Designing a minibinder against the curli assembly protein CsgC

Glycine is the most distinctive residue of this site. Several glycines lie close together on one exposed strand of the target, leaving a flat, nearly bare surface with open backbone. Beside it, a neighboring strand carries a row of positive side chains. The target was the curli assembly protein CsgC from Alcaligenaceae, possibly one domain of it, and the binder was a 93-residue minibinder.

Target sequence: MEAAGINGRNMMNADSDIQVWLERLGQAQPAVIVPYVRSASAHQLRYKLKATKAGPNGRSVIGQGGNLQVVAGQSAPLGKMTITYGPEDDCQVDVILYETGQEYARFEFECPPNGS

Starting binder sequence: ERELSEEEILAALEAEIAEIEQDFRDDGFEVEELEMDIVPSEDGDALYAFILYRLYDPDEDEYYAAFVIIAVDKYGNVLFHYVLIIEEDLLNQ

On the target, the glycine-rich strand ran through V61, I62, G63, Q64, G65 and G66, and the positive row was R46, K48 and K50. A loop at P56, N57 and G58 led into R59. The starting binder set the acids E16, E19, D23 and D27 of its first helix against the positive row, and ran its fourth strand, from H81 to E87, along the glycine-rich strand. All structures here, and every gain, loss or tie, are computational estimates, not measurements. In each variant, mutations were made to the parent, the best design so far.

Variant 1. The mutations were F80Y and V83I, both on the binder's fourth strand. F80 only grazed the target's G65 and G66, while V83 packed on G63 and paired with it backbone to backbone. When both were introduced into the parent, binding was predicted to hold steady. I83 kept V83's contacts and Y80 still brushed G65. Both swaps were probably too conservative to matter, and the parent stayed as it was.

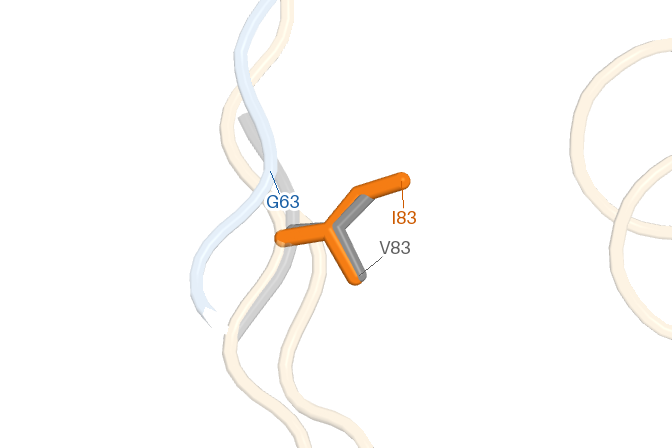
Close-up of V83I near the target's G63, with the old side chain in gray, the new one in orange and the target in blue. The close-ups each come from a single predicted structure, whose polar contacts are dashed; only those that persist from model to model count as bonds in the text.

Variant 2. The mutation was E87P, near the end of the fourth strand. E87 packed on the target's G58, and its side chain hydrogen-bonded to the backbone of R59. Under E87P, the interface was predicted to become stronger. P87 gave up that hydrogen bond but packed on both G58 and R59. A compact, uncharged side chain probably suited this corner better. P87 was carried into the new parent.

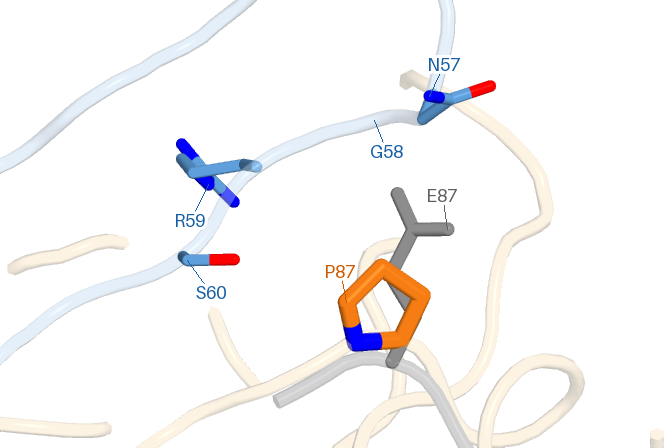
Close-up of E87P beside the target's N57, G58, R59 and S60.

Variant 3. The mutations were D27N, on the helix, and Y64V, on the third strand. D27 formed a salt bridge with the target's K50, and Y64 packed on R59. The annotation for the pair: probably a much worse binder, as modelled. The model could not place this variant reliably, so no new contacts can be read. Losing D27's negative charge opposite a lysine may have contributed, but the two mutations cannot be separated. The parent was kept.

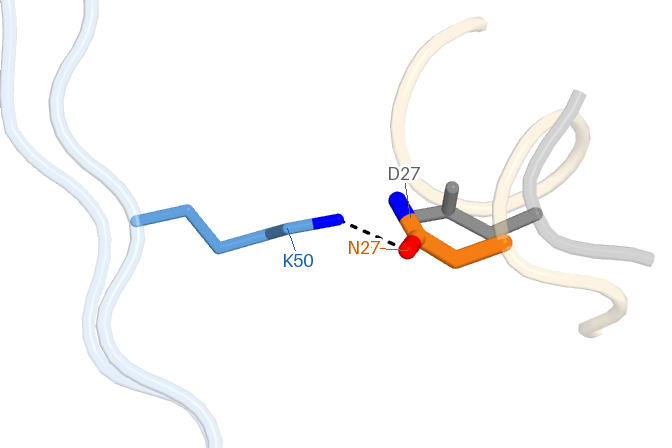
Close-up of D27N facing the target's K50.

Variant 4. The mutations were D57A, on the second strand, and V78N, in the loop before the fourth strand. D57 held the target's R59 in a salt bridge, and V78 used its backbone to hydrogen-bond to N67. Standing against the parent, the variant was predicted to underperform it. The binder settled into a different pose, in which A57 had no lasting contact and N78 packed on Q64 and paired with the backbone of G65. Losing the charge at D57 is a plausible cause, though V78N may share it. Neither mutation was kept.

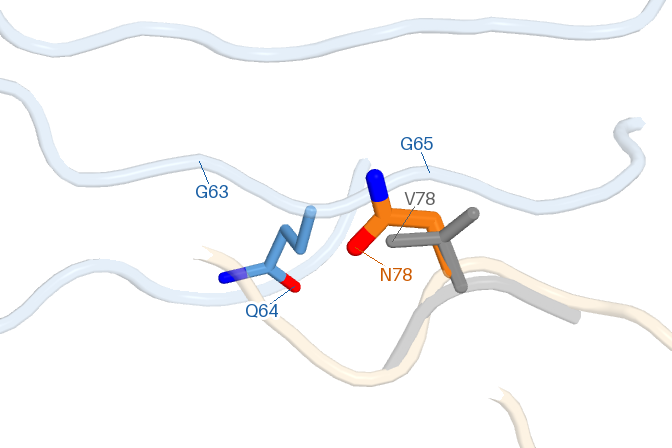
Close-up of V78N with the target's G63, Q64 and G65, the old binder being laid onto the new pose.

Variant 5. The mutations were E16P, on the helix, and L84Q, on the fourth strand. E16 made a salt bridge with the target's R46, while L84 only skimmed V61 and I62. When the two were introduced into the parent, binding was predicted to decline. P16 lost its hold on the target, Q84 just brushed V61, and P87 no longer packed on R59. Proline cannot supply E16's charge and tends to disturb helices, which probably hurt, but L84Q was not tested alone. The parent was unchanged.

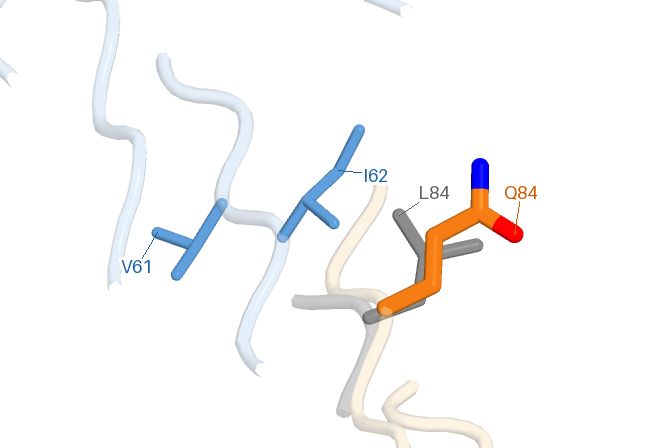
Close-up of L84Q near the target's V61 and I62.

Variant 6. The mutations were E62R, on the third strand, and Y82N, on the fourth. E62 had no steady contact with the target, whereas Y82 packed on I62 and Q64. Under E62R and Y82N, the interface was predicted to become stronger. R62 packed on N57 and G58 and hydrogen-bonded to the backbone of P56 and N57, and Y64 gained a hydrogen bond to the backbone of R59. N82 only grazed G63 and Q64. Arginine's long, polar side chain probably helped it reach the loop, but the gain belongs to the pair. Both joined P87 in the new parent.

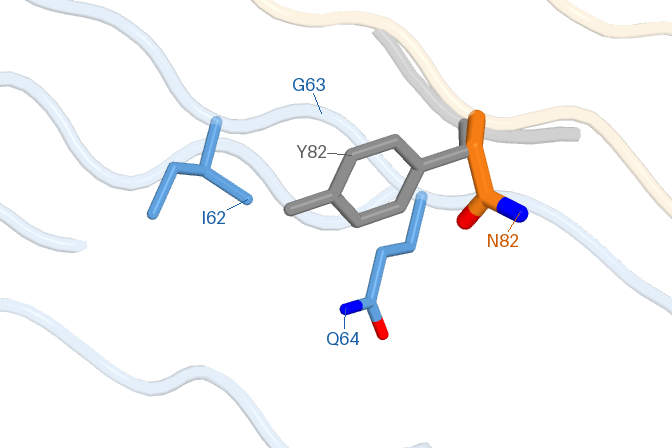
Close-up of Y82N near the target's I62, G63 and Q64.

Variant 7. The mutations were H81S and P87L, at opposite ends of the fourth strand. H81 packed on the target's K48, Q64 and G65 and paired with the backbone of G65, and P87 packed on G58 and R59. The annotation for the pair: probably a far worse binder, by prediction. S81 kept the backbone pairing and added a side-chain hydrogen bond to the backbone of G65, but its packing was gone. L87 touched its neighbors only lightly, and R62 lost its packing on G58. Serine is probably too small to replace histidine's surface, though P87L may also have done harm. The parent was kept.

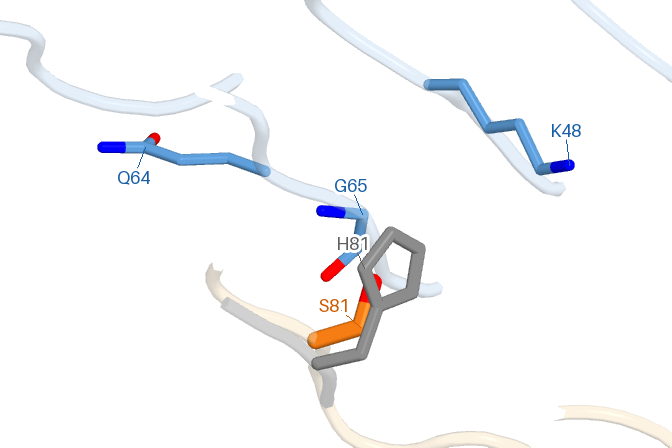
Close-up of H81S beside the target's K48, Q64 and G65.

Variant 8. The mutation was H81Y, alone. H81 in the parent still packed on the target's K48, Q64 and G65 and paired with the backbone of G65. Set against the parent, the variant was predicted to underperform it by a wide margin. Y81 packed on G63 instead, without the pairing to G65. The salt bridges from E19 to R46 and from D23 to K48 disappeared, as did R62's packing on G58. Tyrosine is larger than histidine and probably did not fit the same space. H81 stayed.

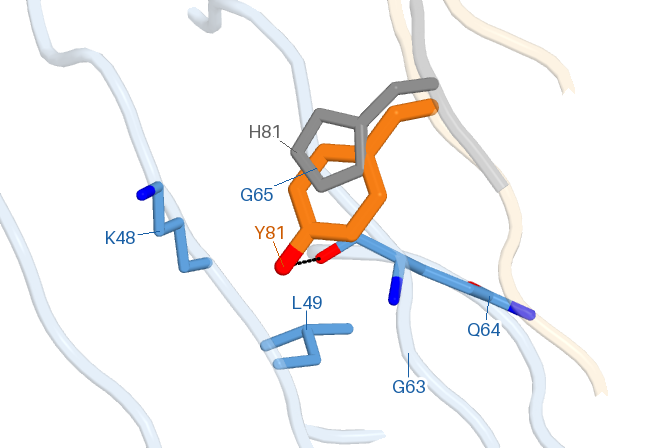
Close-up of H81Y with the target's K48, L49, G63, Q64 and G65.

Variant 9. The mutation was A71I, at the end of the third strand, where A71 had no steady contact with the target. When A71I was introduced into the parent, binding was predicted to decline. I71 did not reach the target either, so the contacts do not explain the loss. A71 stayed.

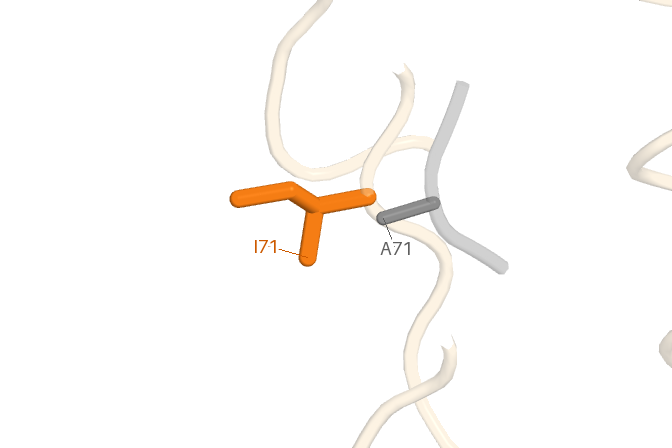
Close-up of A71I, with no target residue near enough to be drawn.

Variant 10. The mutation was D57G, this time without a companion. D57 made a salt bridge with the target's R59. Under D57G, the interface was predicted to become far weaker. G57 made no steady contact. F29 stopped packing on R59, Y64 lost its hydrogen bond to the backbone of R59, and R62 came away from G58. Removing the negative charge probably loosened the binder's hold around R59. D57 was retained.

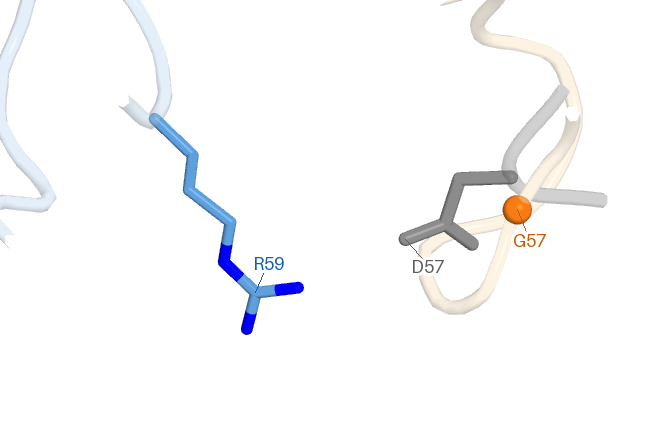
Close-up of D57G near the target's R59.

Variant 11. The mutations were E16W, on the helix, and R62H, on the third strand. E16 made a salt bridge with the target's R46. R62 packed on N57 and G58 and hydrogen-bonded to the backbone of P56 and N57. The annotation for the pair: probably a worse binder, as computed. W16 packed on R46 without a salt bridge, H62 had no steady contact, and Y64 lost its hydrogen bond to R59. Tryptophan offers surface but no negative charge, a likely weakness opposite arginine. The shares of the two mutations remain unknown, and the parent did not change.

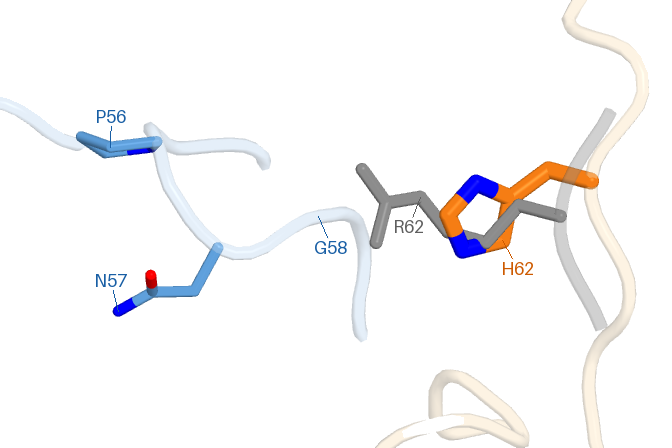
Close-up of R62H by the target's P56, N57 and G58.

Variant 12. The mutations were D23Y, on the helix, and H81N, on the fourth strand. D23 formed a salt bridge with the target's K48, and H81 packed on K48, Q64 and G65 while pairing with G65. Standing against the parent, the variant was predicted to fall far short. Its placement on the target was too uncertain to read contacts from. Loss of D23's charge and of H81's ring are both plausible causes. Neither mutation was adopted.

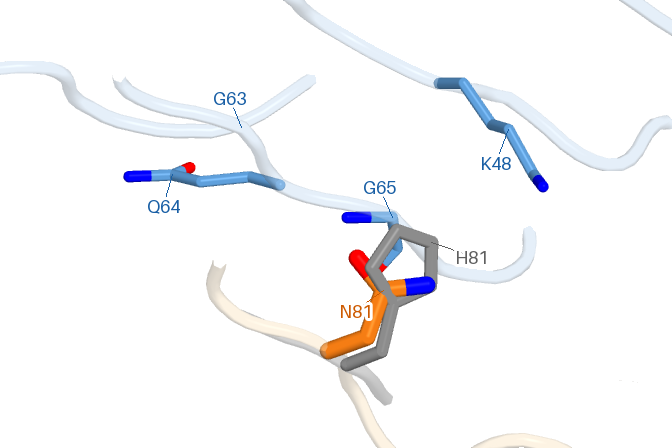
Close-up of H81N near the target's K48, G63, Q64 and G65.

Variant 13. The mutation was V83Y, in the middle of the fourth strand. V83 packed on the target's G63 and paired with its backbone. When V83Y was introduced into the parent, binding was predicted to improve greatly. Y83 kept the pairing and the packing, and H81 gained a side-chain hydrogen bond to the backbone of G65, while P87 no longer packed on G58. Tyrosine's large aromatic side chain probably covered the bare glycine surface better than valine did. Y83 joined P87, R62 and N82 in the new parent.

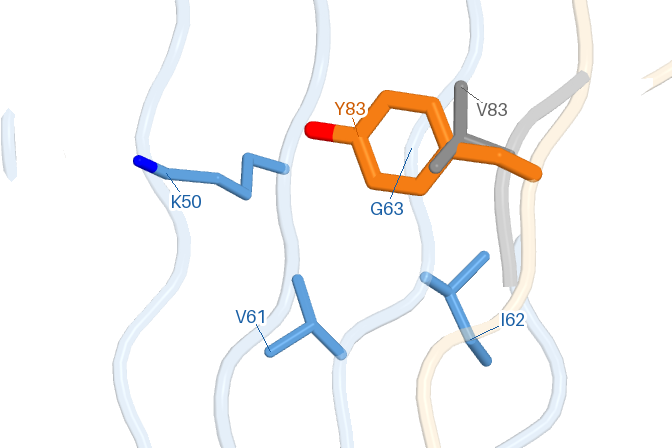
Close-up of V83Y over the target's K50, V61, I62 and G63.

Variant 14. The mutation was R62L, on the third strand. In this parent, R62 packed on the target's G58 and no longer held the loop backbone. Under R62L, the interface was predicted to become neither stronger nor weaker. L62 just touched G58. R62 was probably contributing little here, so its loss cost little. The parent kept R62.

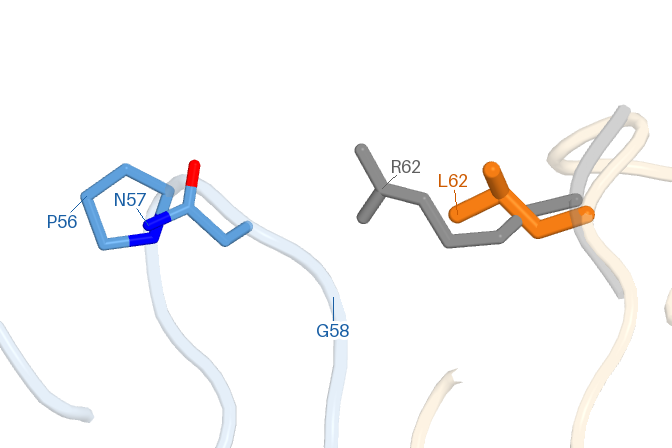
Close-up of R62L near the target's P56, N57 and G58.

Variant 15. The mutations were D57Q, on the second strand, and I86D, on the fourth. D57 made a salt bridge with the target's R59, and I86 only brushed R59 and S60. The annotation for the pair: probably a neutral change, by prediction. Q57 skimmed R59, D86 hydrogen-bonded to S60, and R62 lost its packing on G58. The binder's E60 formed a new salt bridge with R59, which probably made up for the charge lost at D57. The parent stood.

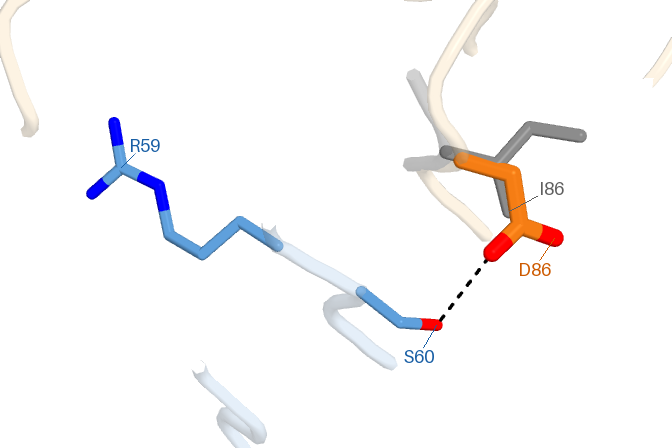
Close-up of I86D by the target's R59 and S60.

Variant 16. The mutations were D27E, on the helix, and Y83H, on the fourth strand. D27 made a salt bridge with the target's K50, and Y83 packed on G63 and paired with its backbone. Measured against the parent, the variant was predicted to underperform. E27 kept the salt bridge, H83 kept both contacts, and P87 even packed on G58 again. The contacts therefore do not explain the loss. Histidine's smaller ring may cover less than tyrosine's, but D27E was not separated from it. Neither was kept.

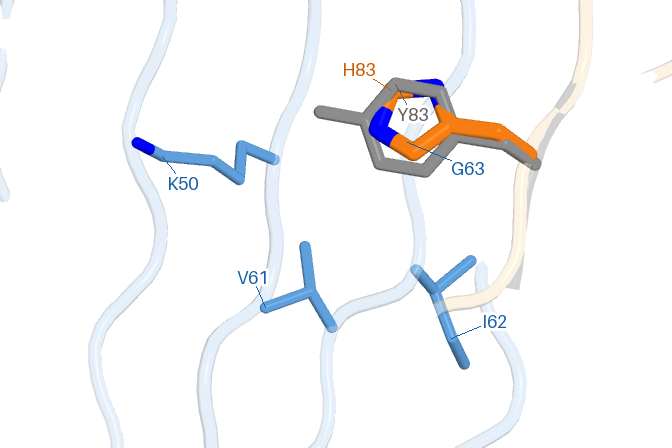
Close-up of Y83H over the target's K50, V61, I62 and G63.

Variant 17. The mutation was E19F, on the helix. E19 made salt bridges with both R46 and K48 of the target. When E19F was introduced into the parent, binding was predicted to decline. F19 packed on R46, K48 and Y98, D23 gained a salt bridge with K50, and P87 packed on G58. Those contacts probably did not repay the loss of a negative charge between two positive residues. E19 stayed.

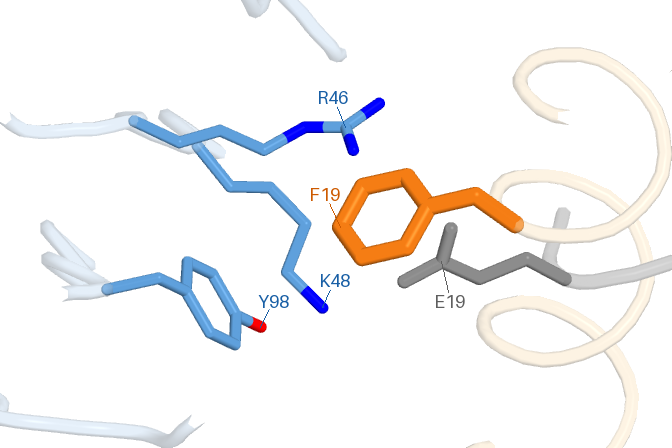
Close-up of E19F among the target's R46, K48 and Y98.

Variant 18. The mutations were D57A, on the second strand, and I85V, on the fourth. D57 made its salt bridge with the target's R59, and I85 packed on V61 and paired with its backbone. Under D57A and I85V, the interface was predicted to become neither stronger nor weaker. V85 preserved I85's contacts, A57 scarcely met R59, and E60 again formed a salt bridge with R59. That substitute charge probably offset the loss of D57. The parent was unchanged.

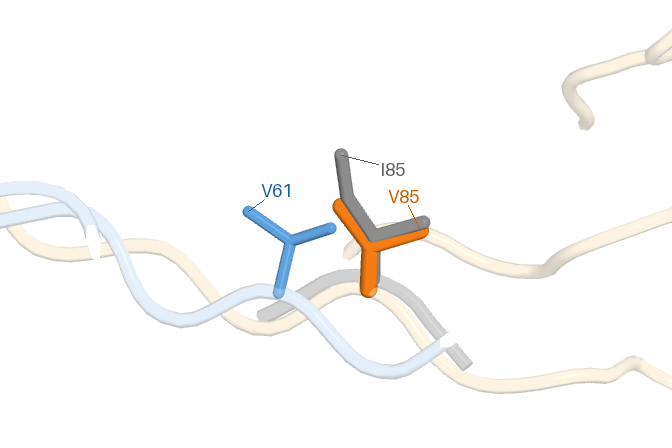
Close-up of I85V against the target's V61.

Variant 19. The mutations were D23E, on the helix, and P87D, on the fourth strand. D23 made a salt bridge with the target's K48, and P87 packed on R59. The annotation for the pair: probably a worse binder, as modelled. E23 only grazed K48 and K50, and D87 only grazed G58 and R59. R62 lost its packing on G58, and Y64 its hydrogen bond to the backbone of R59. The longer E23 probably fitted less well against K48, but P87D may have contributed as much. Both mutations were dropped.

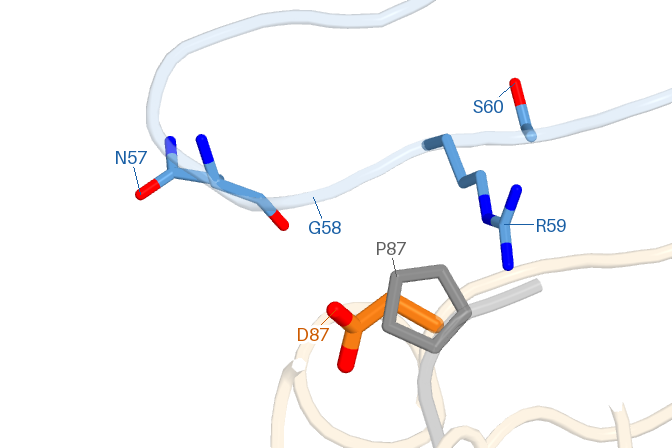
Close-up of P87D near the target's N57, G58, R59 and S60.

The overall best was therefore the parent set by V83Y, carrying E87P, E62R, Y82N and V83Y. It was predicted to bind far better than the starting design.

Final binder sequence: ERELSEEEILAALEAEIAEIEQDFRDDGFEVEELEMDIVPSEDGDALYAFILYRLYDPDEDRYYAAFVIIAVDKYGNVLFHNYLIIPEDLLNQ

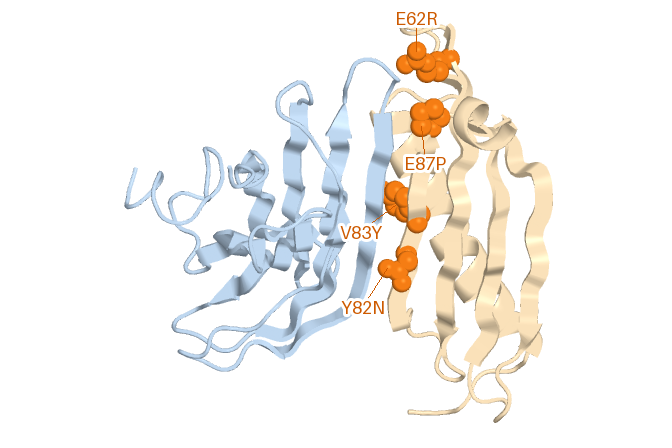
The whole final complex, with the target in pale blue, the binder in pale orange and the side chains that differ from the start as orange spheres.

What this target wants from a binder

The predictions favored acids on the helix facing the target's positive row: E16 to R46, E19 to R46 and K48, D23 to K48, and D27 to K50. Only E19 was tested alone, and there an aromatic replacement fell short. Changes at the other three always came with a second mutation, so their individual worth is less certain.

Along the glycine-rich strand, they favored backbone pairing plus side chains of the right size. Position 83 did best with tyrosine over G63. Position 81 did best with histidine: tyrosine alone was far worse, and serine and asparagine failed in company. At position 85, isoleucine and valine both seemed acceptable against V61.

Near R59, proline at position 87 was favored over glutamate, while leucine and aspartate appeared only in losing pairs. A negative charge facing R59 also looked useful. D57 supplied it, and losing it to glycine was very costly in an earlier parent. In the final parent, two paired changes at D57 were neutral, with E60 stepping in. Arginine at position 62 arrived in a winning pair, yet leucine later served about as well.

The predictions advise against giving up the helix's negative charges, crowding or stripping position 81, and assuming that a residue far from the target is free to change, as A71I showed.